# Edits to a nanobody facing an arginine-centred site on a DUF3168 protein

## The site and the starting binder

An exposed arginine on a helix stands at the centre of this site, its positive charge set beside a small greasy patch of proline and cysteine. It belongs to a DUF3168 domain-containing protein from Sphingopyxis, the target here; the binder is a nanobody. Structures and outcomes alike were computed, and no experiment stands behind any of them.

Target sequence: MIDATVTYSLSPGMLADLMVTAIEGGCGYWAHELELVSGTDLFEPPYYADPRFYCSPFKLALTDCEGDVHTIDADTLAKGWRLLNELYPRRALAVVDETYDAEDADVFLQLAVYGEIVYG

Starting binder sequence: QVQLAETGGGLVQPGGARTLSCAASESISKFMILGWYRQAPGKPRELVAEINSEDRTGYGDSLKGRFTISRDNAANTVNLQMNNLAPEDTALYYCNAKNVTYYSTDNYWGQGTQVTVSS

Computed backbone of the complex, before any changes:
Amino acid sequence: MIDATVTYSLSPGMLADLMVTAIEGGCGYWAHELELVSGTDLFEPPYYADPRFYCSPFKLALTDCEGDVHTIDADTLAKGWRLLNELYPRRALAVVDETYDAEDADVFLQLAVYGEIVYG
Amino acid sequence: QVQLAETGGGLVQPGGARTLSCAASESISKFMILGWYRQAPGKPRELVAEINSEDRTGYGDSLKGRFTISRDNAANTVNLQMNNLAPEDTALYYCNAKNVTYYSTDNYWGQGTQVTVSS
């Protein structure tokens, strides 16, 4: 038996594309509102589409379809990426290969917010 | 090989004001994000202020209104005006410059300048 560990990092551009795909394409059926809590004046809307946004501290507030508010920051997104790689390695590979779709991005965002797939 | 040098730190009385300046070894116009961070003993480093290449600004929580970041391309400096200083503003203040591409972030840090607000 040979064990090997491979680590994939999300670049600023890849993360921005993934978030755009999730927010604009994938999550609308459960994520009803997204507000920028800090960093608003630094970047023009849609701020989450700008790779530079993820290279400075930020905080988002996401309101789901149950009315619950969830904080999203760099640690939240890092959790989502780690869980996607651990639980759904084929989806994570699709993100790395830039062949993913809106469903892949939605799974990433749910993992970031909830730690598991809750909707769909 | 970018070098950042902070100046303007020192001892300040409560309620006082101070301007920090950061000089770069390259033109500051080449950076997409310029900023100031601070770190008090035993605390994590935190954002104070940042300014992007379009002169839009962002500030750390509770610092907006007291602190103002600006850049001076002619002097090649990034400046932080701090007003109404309090003992909780005591920290080592760091200049930061970033360039961001699709694939990577280049981060540059200065060595820091100490600001101490007397109690």
């Amino acid at each position: 038996m040979i064990d090997a560990t491979v680590t994939y990092s999300l670049s600023p551009g890849m993360l921005a594309d993934l978030m755009v795909t999730a927010i604009e394409g994938g999550c609308g059926y459960w994520a009803h509102e997204l507000e920028l809590v800090s960093g608003t004046d630094l970047f023009e809307p849609p701020y989450y589409a700008d790779p530079r946004f993820y290279c400075s501290p930020f905080k988002l507030a996401l309101t789901d379809c149950e009315g619950d508010v969830h904080t999203i920051d760099a640690d939240t997104l890092a959790k989502g990426w780690r869980l996607l790689n651990e639980l759904y390695p084929r989806r994570a590979l699709a993100v790395v290969d830039e062949t993913y779709d809106a469903e892949d991005a939605d799974v990433f965002l749910q993992l970031a917010v909830y730690g598991e797939i809750v909707y769909g | 090989q970018v070098q950042l040098a902070e100046t303007g730190g020192g001892l300040v009385q409560p309620g006082g004001a101070r301007t920090l300046s950061c000089a770069a070894s390259e033109s500051i116009s080449k950076f997409m994000i310029l900023g100031w961070y601070r770190q008090a003993p035993g605390k994590p480093r935190e954002l104070v202020a940042e300014i992007n290449s379009e002169d839009r600004t962002g500030y750390g929580d509770s610092l907006k209104g007291r602190f103002t970041i600006s850049r001076d391309n002619a002097a090649n400096t990034v400046n932080l005006q701090m007003n109404n200083l309090a003992p909780e503003d005591t920290a080592l203040y760091y200049c930061n410059a970033k360039n961001v591409t699709y694939y990577s972030t280049d981060n540059y840090w200065g060595q820091g300048t100490q600001v101490t607000v007397s109690s």

Residues are numbered sequentially along each chain, not by an antibody scheme.

The arginine is the target's R52. In the starting model, three binder residues met it: M32 in CDR1, E54 in CDR2 through a salt bridge, and V100 in CDR3. V100 also lay against the target's P12, P51 and C55, with the binder's K98 and T105 touching C55 as well. Y102, also in CDR3, reached the target's S11, G13, M14, D17 and E98. On the other side, the binder's CDR2 residues E50, N52 and R56 covered a target loop running from D41 to E44, and E50 also hydrogen-bonded to S56.

Each step below was compared with the parent, meaning the best design at that point.

## Step 1: M32->D

For M32->D, the model expected binding to rise, and the edit was carried into the parent. The binder's M32 sat in CDR1 against the target's R52, and D32 kept that contact. The likely gain is one of charge: aspartate is negative and R52 positive, whereas methionine offered only a neutral surface. No direct salt bridge was modelled between them.

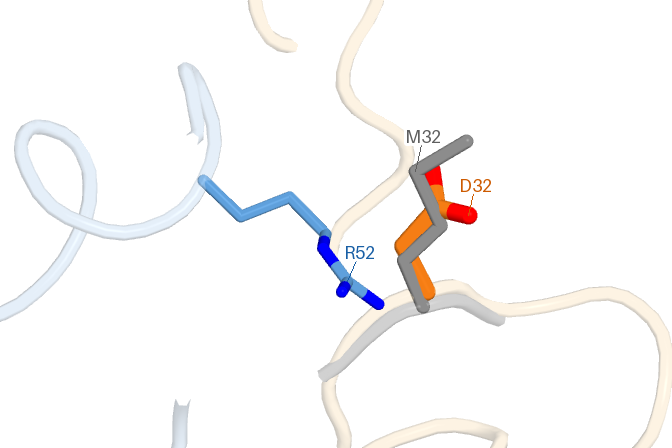
Close-up of M32->D, with the old side chain in gray, the new one in orange and the target's R52 in blue. Only one of the repeated predictions is pictured each time, with dashes for its possible hydrogen bonds; the text counts only contacts that most of the models share.

## Step 2: G58->N

With G58->N installed, the design was predicted to prove an equivalent binder, and the parent stayed as it was. G58, in CDR2, had only a slight contact with the target's L42. N58 packed against G39 and L42, and its side chain hydrogen-bonded to the backbone of G39. Meanwhile the binder's Y37 lost its contact with the target's P57, which may have offset the gain.

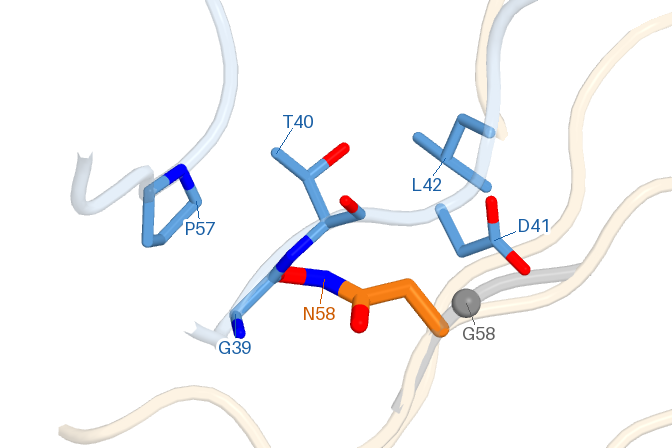
Close-up of G58->N with the target's G39, T40, D41, L42 and P57.

## Step 3: S104->D

For the S104->D variant, the interface was predicted to bind no differently, so the parent was kept. S104, in CDR3, only grazed the target's P12. D104 grazed P12 and S11. Neither target residue carries a charge for aspartate to pair with, which probably left the new side chain with little to contribute.

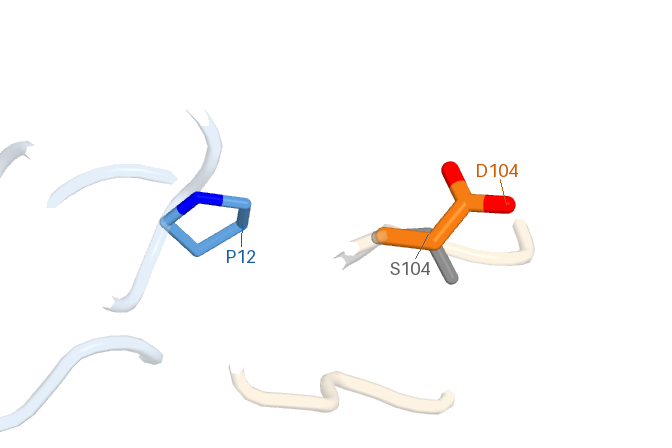
Close-up of S104->D with the target's P12.

## Step 4: Y102->W with T105->F

Provided Y102->W and T105->F were present, the binder's grip on the target was predicted to stay level, and the parent did not change. Both positions are in CDR3. Y102 had hydrogen-bonded through its side chain to the target's D17 and E98; W102 lost those bonds and the contact with M14, but packed on D17 and P51. Backbone hydrogen bonds to S11 and G13 survived. F105 kept T105's contact with C55 and added P12. New packing may have paid for the lost polar contacts, though the pair cannot show each edit's share.

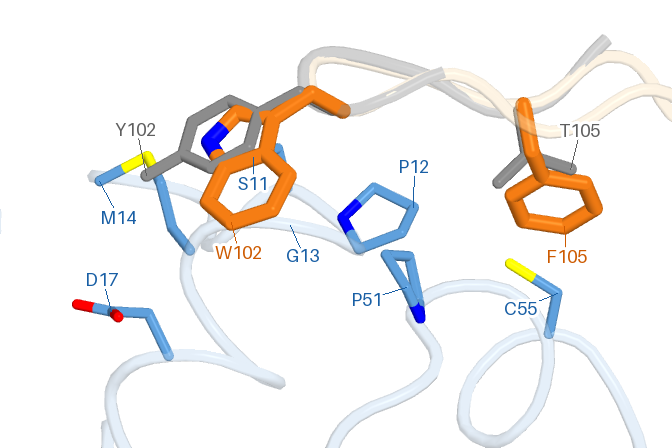
Close-up of Y102->W and T105->F with the target's S11, P12, G13, M14, D17, P51 and C55.

## Step 5: R56->K with T105->F

Entry for R56->K with T105->F: relative to the parent, predicted binding persisted unchanged, and neither edit was kept. In CDR2, the side chain of R56 had hydrogen-bonded to the backbone of the target's D41 and L42 while packing on L42, F43 and E44. K56 gave up those bonds and the F43 contact, but formed a salt bridge with E44. F105 again touched P12 and C55. Lysine keeps arginine's positive charge, which plausibly softened the exchange.

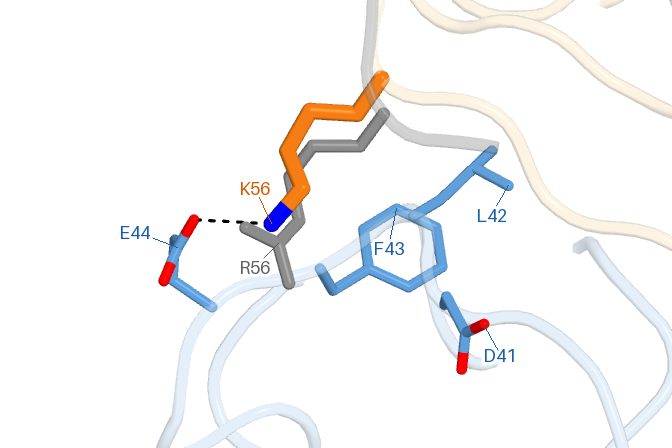
Close-up of R56->K with the target's D41, L42, F43 and E44.

## Step 6: Y59->F

For Y59->F, the model expected binding to hold, and the parent stood. Y59, in CDR2, had no steady contact with the target, and F59 did no more than graze T40. The edit removed a hydroxyl that was doing no visible work at the interface, so little change was to be expected.

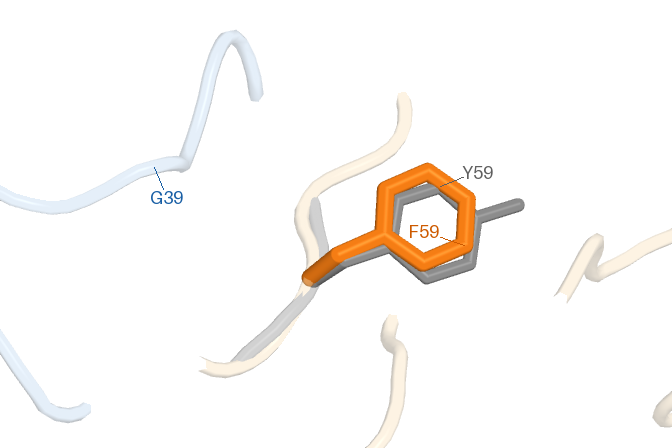
Close-up of Y59->F with the target's G39.

## Step 7: R56->Y with Y102->H

With R56->Y and Y102->H installed, the design was predicted to prove an inferior binder, and the parent was kept. Y56 lost R56's hydrogen bonds to the backbone of the target's D41 and L42, along with the F43 contact, though it hydrogen-bonded to E44. H102 kept the hydrogen bond to E98 but not the one to D17; its backbone bonds to S11 and G13 remained, and one to M14 appeared. The binder's I33 and Y103 gained contacts, while Y37 lost P57. Replacing a positive side chain beside acidic E44 may have hurt, but the two edits were not separated.

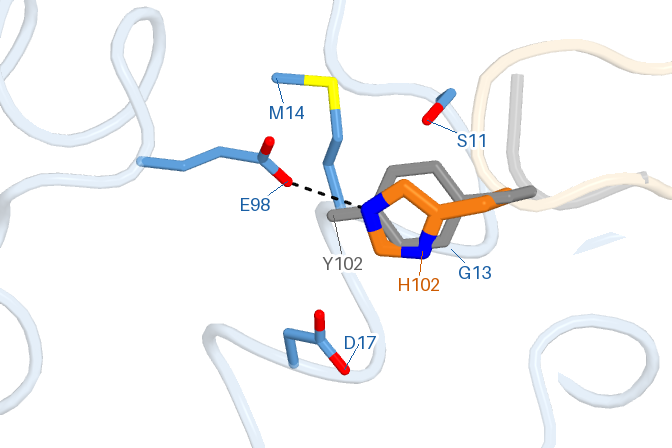
Close-up of Y102->H with the target's S11, G13, M14, D17 and E98.

## Step 8: S104->Y

For the S104->Y variant, the interface was predicted to bind no differently, and the parent remained. Despite its much larger side chain, Y104 only brushed the target's P12, just as S104 had. An aromatic ring helps most when it is buried against a partner, and here it evidently was not.

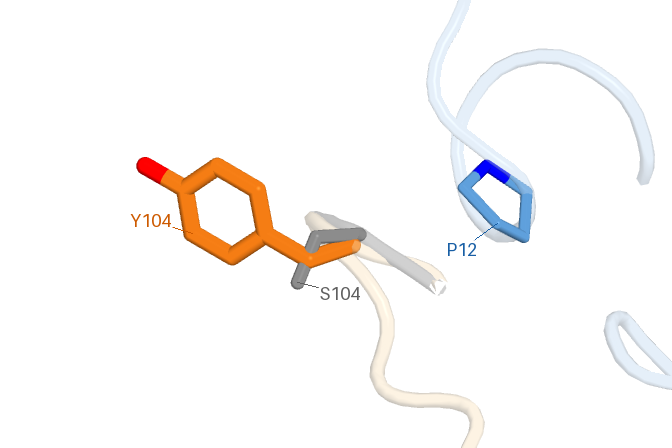
Close-up of S104->Y with the target's P12.

## Step 9: E54->D

Provided E54->D was present, the binder's hold on the target was predicted to stay the same, so the parent was unchanged. E54, in CDR2, had formed a salt bridge with the target's R52. D54 carries the same charge on a shorter side chain, and in this model it made only slight contact with R52. Keeping the negative charge nearby may have been enough.

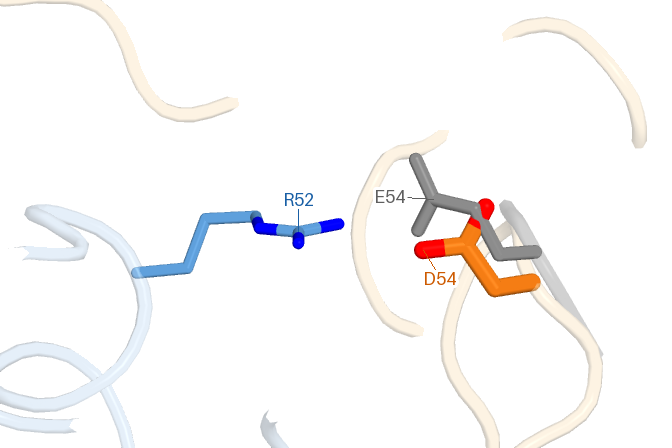
Close-up of E54->D with the target's R52.

## Step 10: E54->F with R56->Y

Entry for E54->F with R56->Y: relative to the parent, predicted binding deteriorated severely, and both edits were dropped. F54 had no steady contact with the target, so the salt bridge to R52 was gone. Y56 packed on L42 and hydrogen-bonded to E44, without R56's bonds to the backbone of D41 and L42. The binder's Y37 also lost P57. Together the edits removed one negative and one positive side chain facing opposite charges on the target, a probable cause that cannot be divided between them.

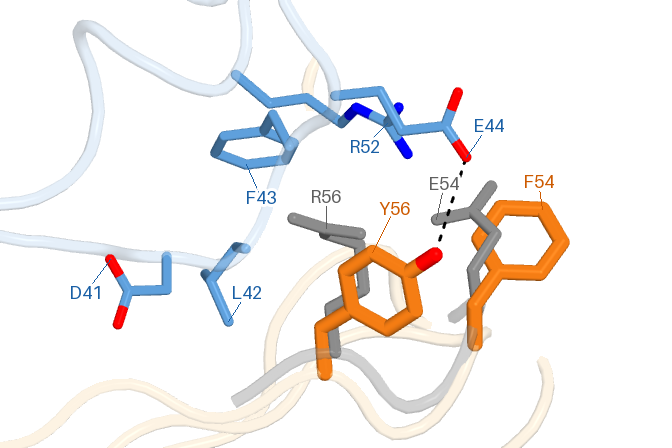
Close-up of E54->F and R56->Y with the target's D41, L42, F43, E44 and R52.

## Step 11: E50->K with Y102->M

For E50->K with Y102->M, the model expected binding to fall sharply, and the parent was kept. E50, in CDR2, had packed on the target's L42 and hydrogen-bonded to S56, while Y102 held its CDR3 contacts with S11, G13, M14, D17 and E98. The variant could not be placed reliably, so there are no new contacts to compare. The edits reversed a charge at one position and removed a polar aromatic side chain at the other; either could have contributed.

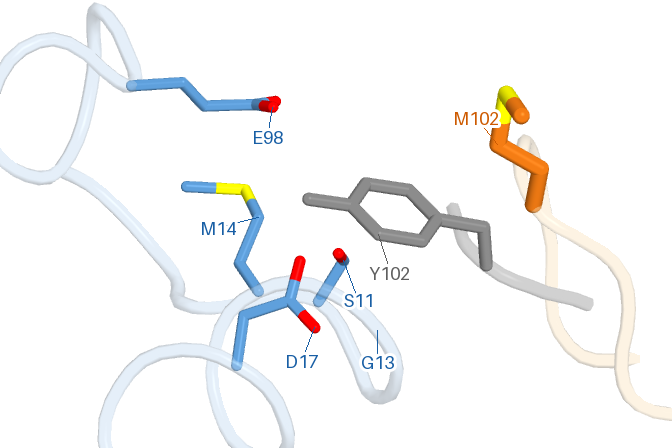
Close-up of Y102->M, laid onto the earlier design's pose, with the target's S11, G13, M14, D17 and E98.

## Step 12: E54->D with S104->Y

With E54->D and S104->Y installed, the design was predicted to prove an equivalent binder, and the parent stayed in place. This time D54 was modelled in a salt bridge with the target's R52, as E54 had been. Y104 again only skimmed P12. The preserved charge pairing fits the level result.

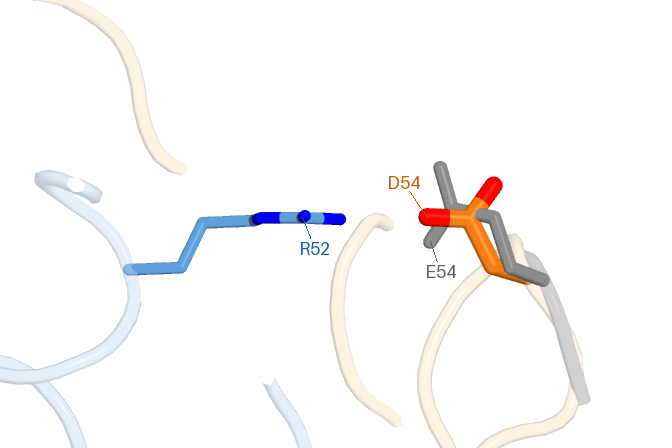
Close-up of E54->D with the target's R52.

## Step 13: S104->Y with T105->V

For the S104->Y and T105->V variant, the interface was predicted to bind better, and both edits entered the parent. Y104 still made only slight contact with the target's P12, and V105 packed on C55 as T105 had. The listed contacts therefore do not explain the gain. S104->Y alone had been neutral, which points to T105->V or to the pairing. Valine is less polar than threonine and may suit the greasy surroundings of C55 better.

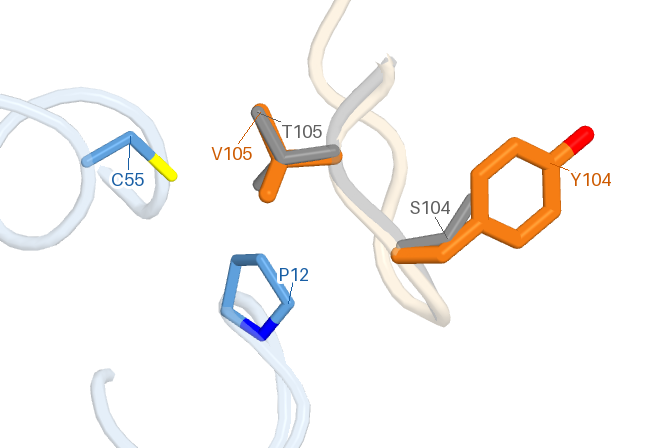
Close-up of S104->Y and T105->V with the target's P12 and C55.

## Step 14: D32->E with R56->K

Provided D32->E and R56->K were present, the binder's hold on the target was predicted to remain steady, and the parent was retained. E32 packed on the target's R52 and added a salt bridge to it. K56 formed a salt bridge with E44 but lost R56's hydrogen bonds to the backbone of D41 and L42. The binder's V105 also picked up P12. Both edits preserved charge, which may be why the result was level.

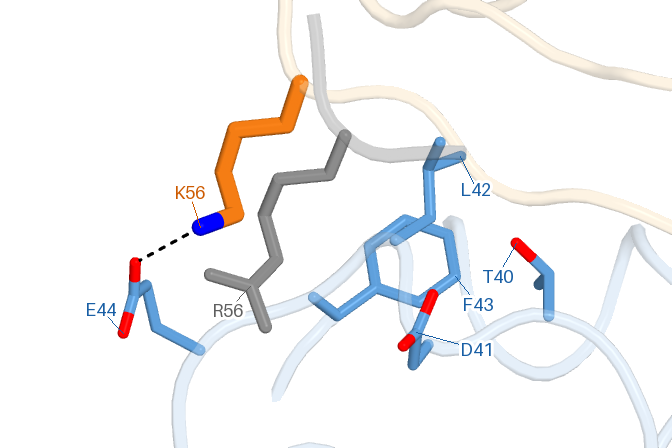
Close-up of R56->K with the target's T40, D41, L42, F43 and E44.

## Step 15: I33->E with Y104->M

Entry for I33->E with Y104->M: relative to the parent, predicted binding deteriorated severely, and neither edit was kept. I33, in CDR1, had lightly touched the target's F43, R52 and S56, and Y104 had brushed P12. No dependable placement was found for the variant, so its contacts are unknown. Putting a charge in place of a greasy side chain near F43 is a plausible cause, but Y104->M was not tested apart from it.

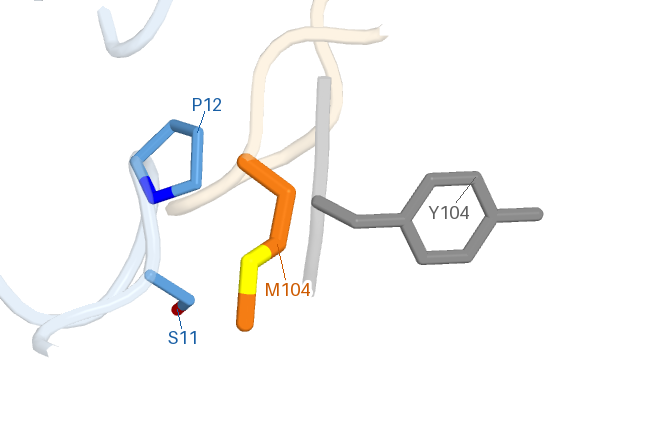
Close-up of Y104->M, laid onto the earlier design's pose, with the target's S11 and P12.

## Step 16: E50->Y

For E50->Y, the model expected binding to fall sharply, and the parent was kept. Y50 still packed on the target's L42 and gained contact with S56, and its side chain hydrogen-bonded to the backbone of P57. It lost E50's hydrogen bond to S56, and the binder's S53 lost its hydrogen bond to R52. This edit stood alone, so the loss belongs to position 50. Tyrosine is bulkier than glutamate and uncharged, and the new contacts evidently did not compensate.

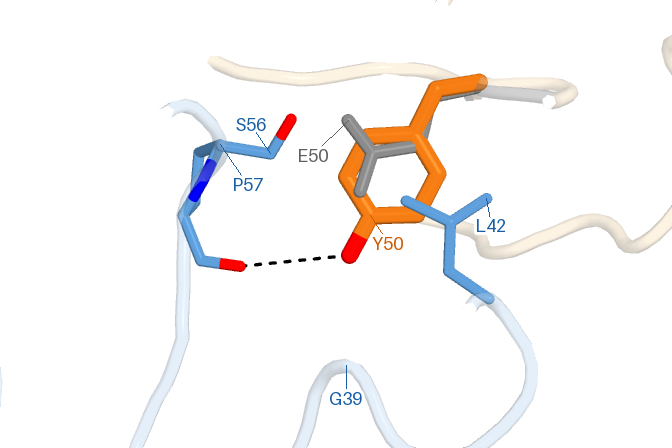
Close-up of E50->Y with the target's G39, L42, S56 and P57.

## Step 17: Y103->M

With Y103->M installed, the design was predicted to prove an equivalent binder, and the parent was left alone. Y103, in CDR3, had made only light contact with the target's S11 and P12, and M103 did the same. With so little resting on the side chain, its chemistry probably mattered little.

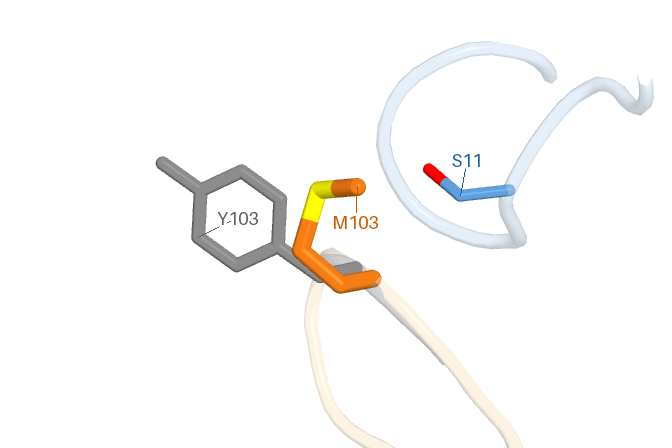
Close-up of Y103->M with the target's S11.

## Step 18: Y102->N

For the Y102->N variant, the interface was predicted to bind far worse, and the edit was rejected. N102 kept the backbone hydrogen bonds to the target's S11 and G13 and still packed on G13. It lost the packing on M14 and E98 and the side-chain hydrogen bonds to D17 and E98. As a single edit, this isolates the side chain: the backbone bonds alone were not enough. Asparagine is polar but small and has no aromatic ring, which probably explains the missing contacts.

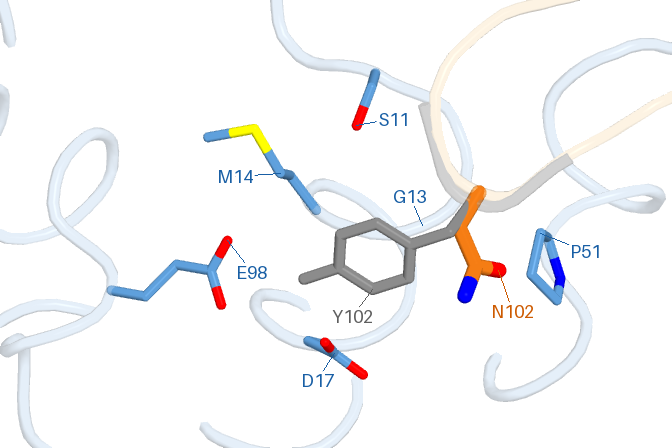
Close-up of Y102->N with the target's S11, G13, M14, D17, P51 and E98.

## Step 19: V100->F with Y104->F

Provided V100->F and Y104->F were present, the binder's hold on the target was predicted to loosen drastically, and the parent was kept. V100, in CDR3, had packed on the target's P12, P51, R52 and C55; Y104 had only brushed P12. The variant had no reliable modelled position. Phenylalanine is much larger than valine and may not fit where V100 sat, although the pair leaves this unproven.

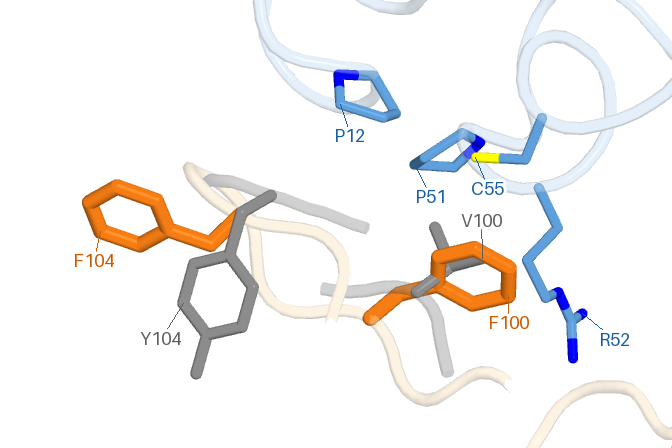
Close-up of V100->F and Y104->F with the target's P12, P51, R52 and C55.

## The best design

The best design carried M32->D, S104->Y and T105->V. It was predicted to bind far better than the starting binder, with moderate confidence in the modelled interface.

Final binder sequence: QVQLAETGGGLVQPGGARTLSCAASESISKFDILGWYRQAPGKPRELVAEINSEDRTGYGDSLKGRFTISRDNAANTVNLQMNNLAPEDTALYYCNAKNVTYYYVDNYWGQGTQVTVSS

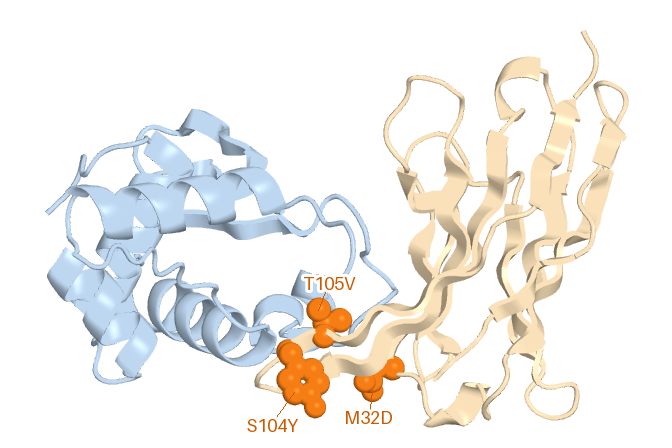
The whole final complex, with the target in pale blue, the binder in pale orange and the side chains that differ from the start as orange spheres.

## What this target wants from a binder

The predictions favored negative charge around the target's R52. At position 32, aspartate improved on methionine, and glutamate held level when paired with R56->K. At position 54, glutamate and aspartate ranked alike; phenylalanine appeared only in a pair that failed badly.

Position 50 favored glutamate. Tyrosine alone was predicted to be far worse, and lysine belonged to a pair that fared as badly. Position 56 favored a positive side chain facing the D41 to E44 loop: lysine held level in two pairs, while tyrosine appeared in two losing ones.

Position 102 favored a large aromatic side chain. Asparagine alone was far worse even with its backbone bonds intact. Tryptophan held level beside T105->F, whereas histidine and methionine appeared only in losing pairs.

Near P12 and C55, the predictions favored compact, greasy side chains. Valine at 105 came with a gain, though only alongside S104->Y, and the larger phenylalanine there was neutral in its pairs. At position 100, valine is the safer choice, since phenylalanine was part of a severe loss. Keeping isoleucine at 33 is likewise prudent, with the same doubt about glutamate there.

Positions 58, 59 and 103 tolerated the single edits tried, as did 104 with aspartate or tyrosine. They offer freedom, but little sign of gain on their own. The changes to avoid first are those that remove the glutamate at 50 or the aromatic side chain at 102.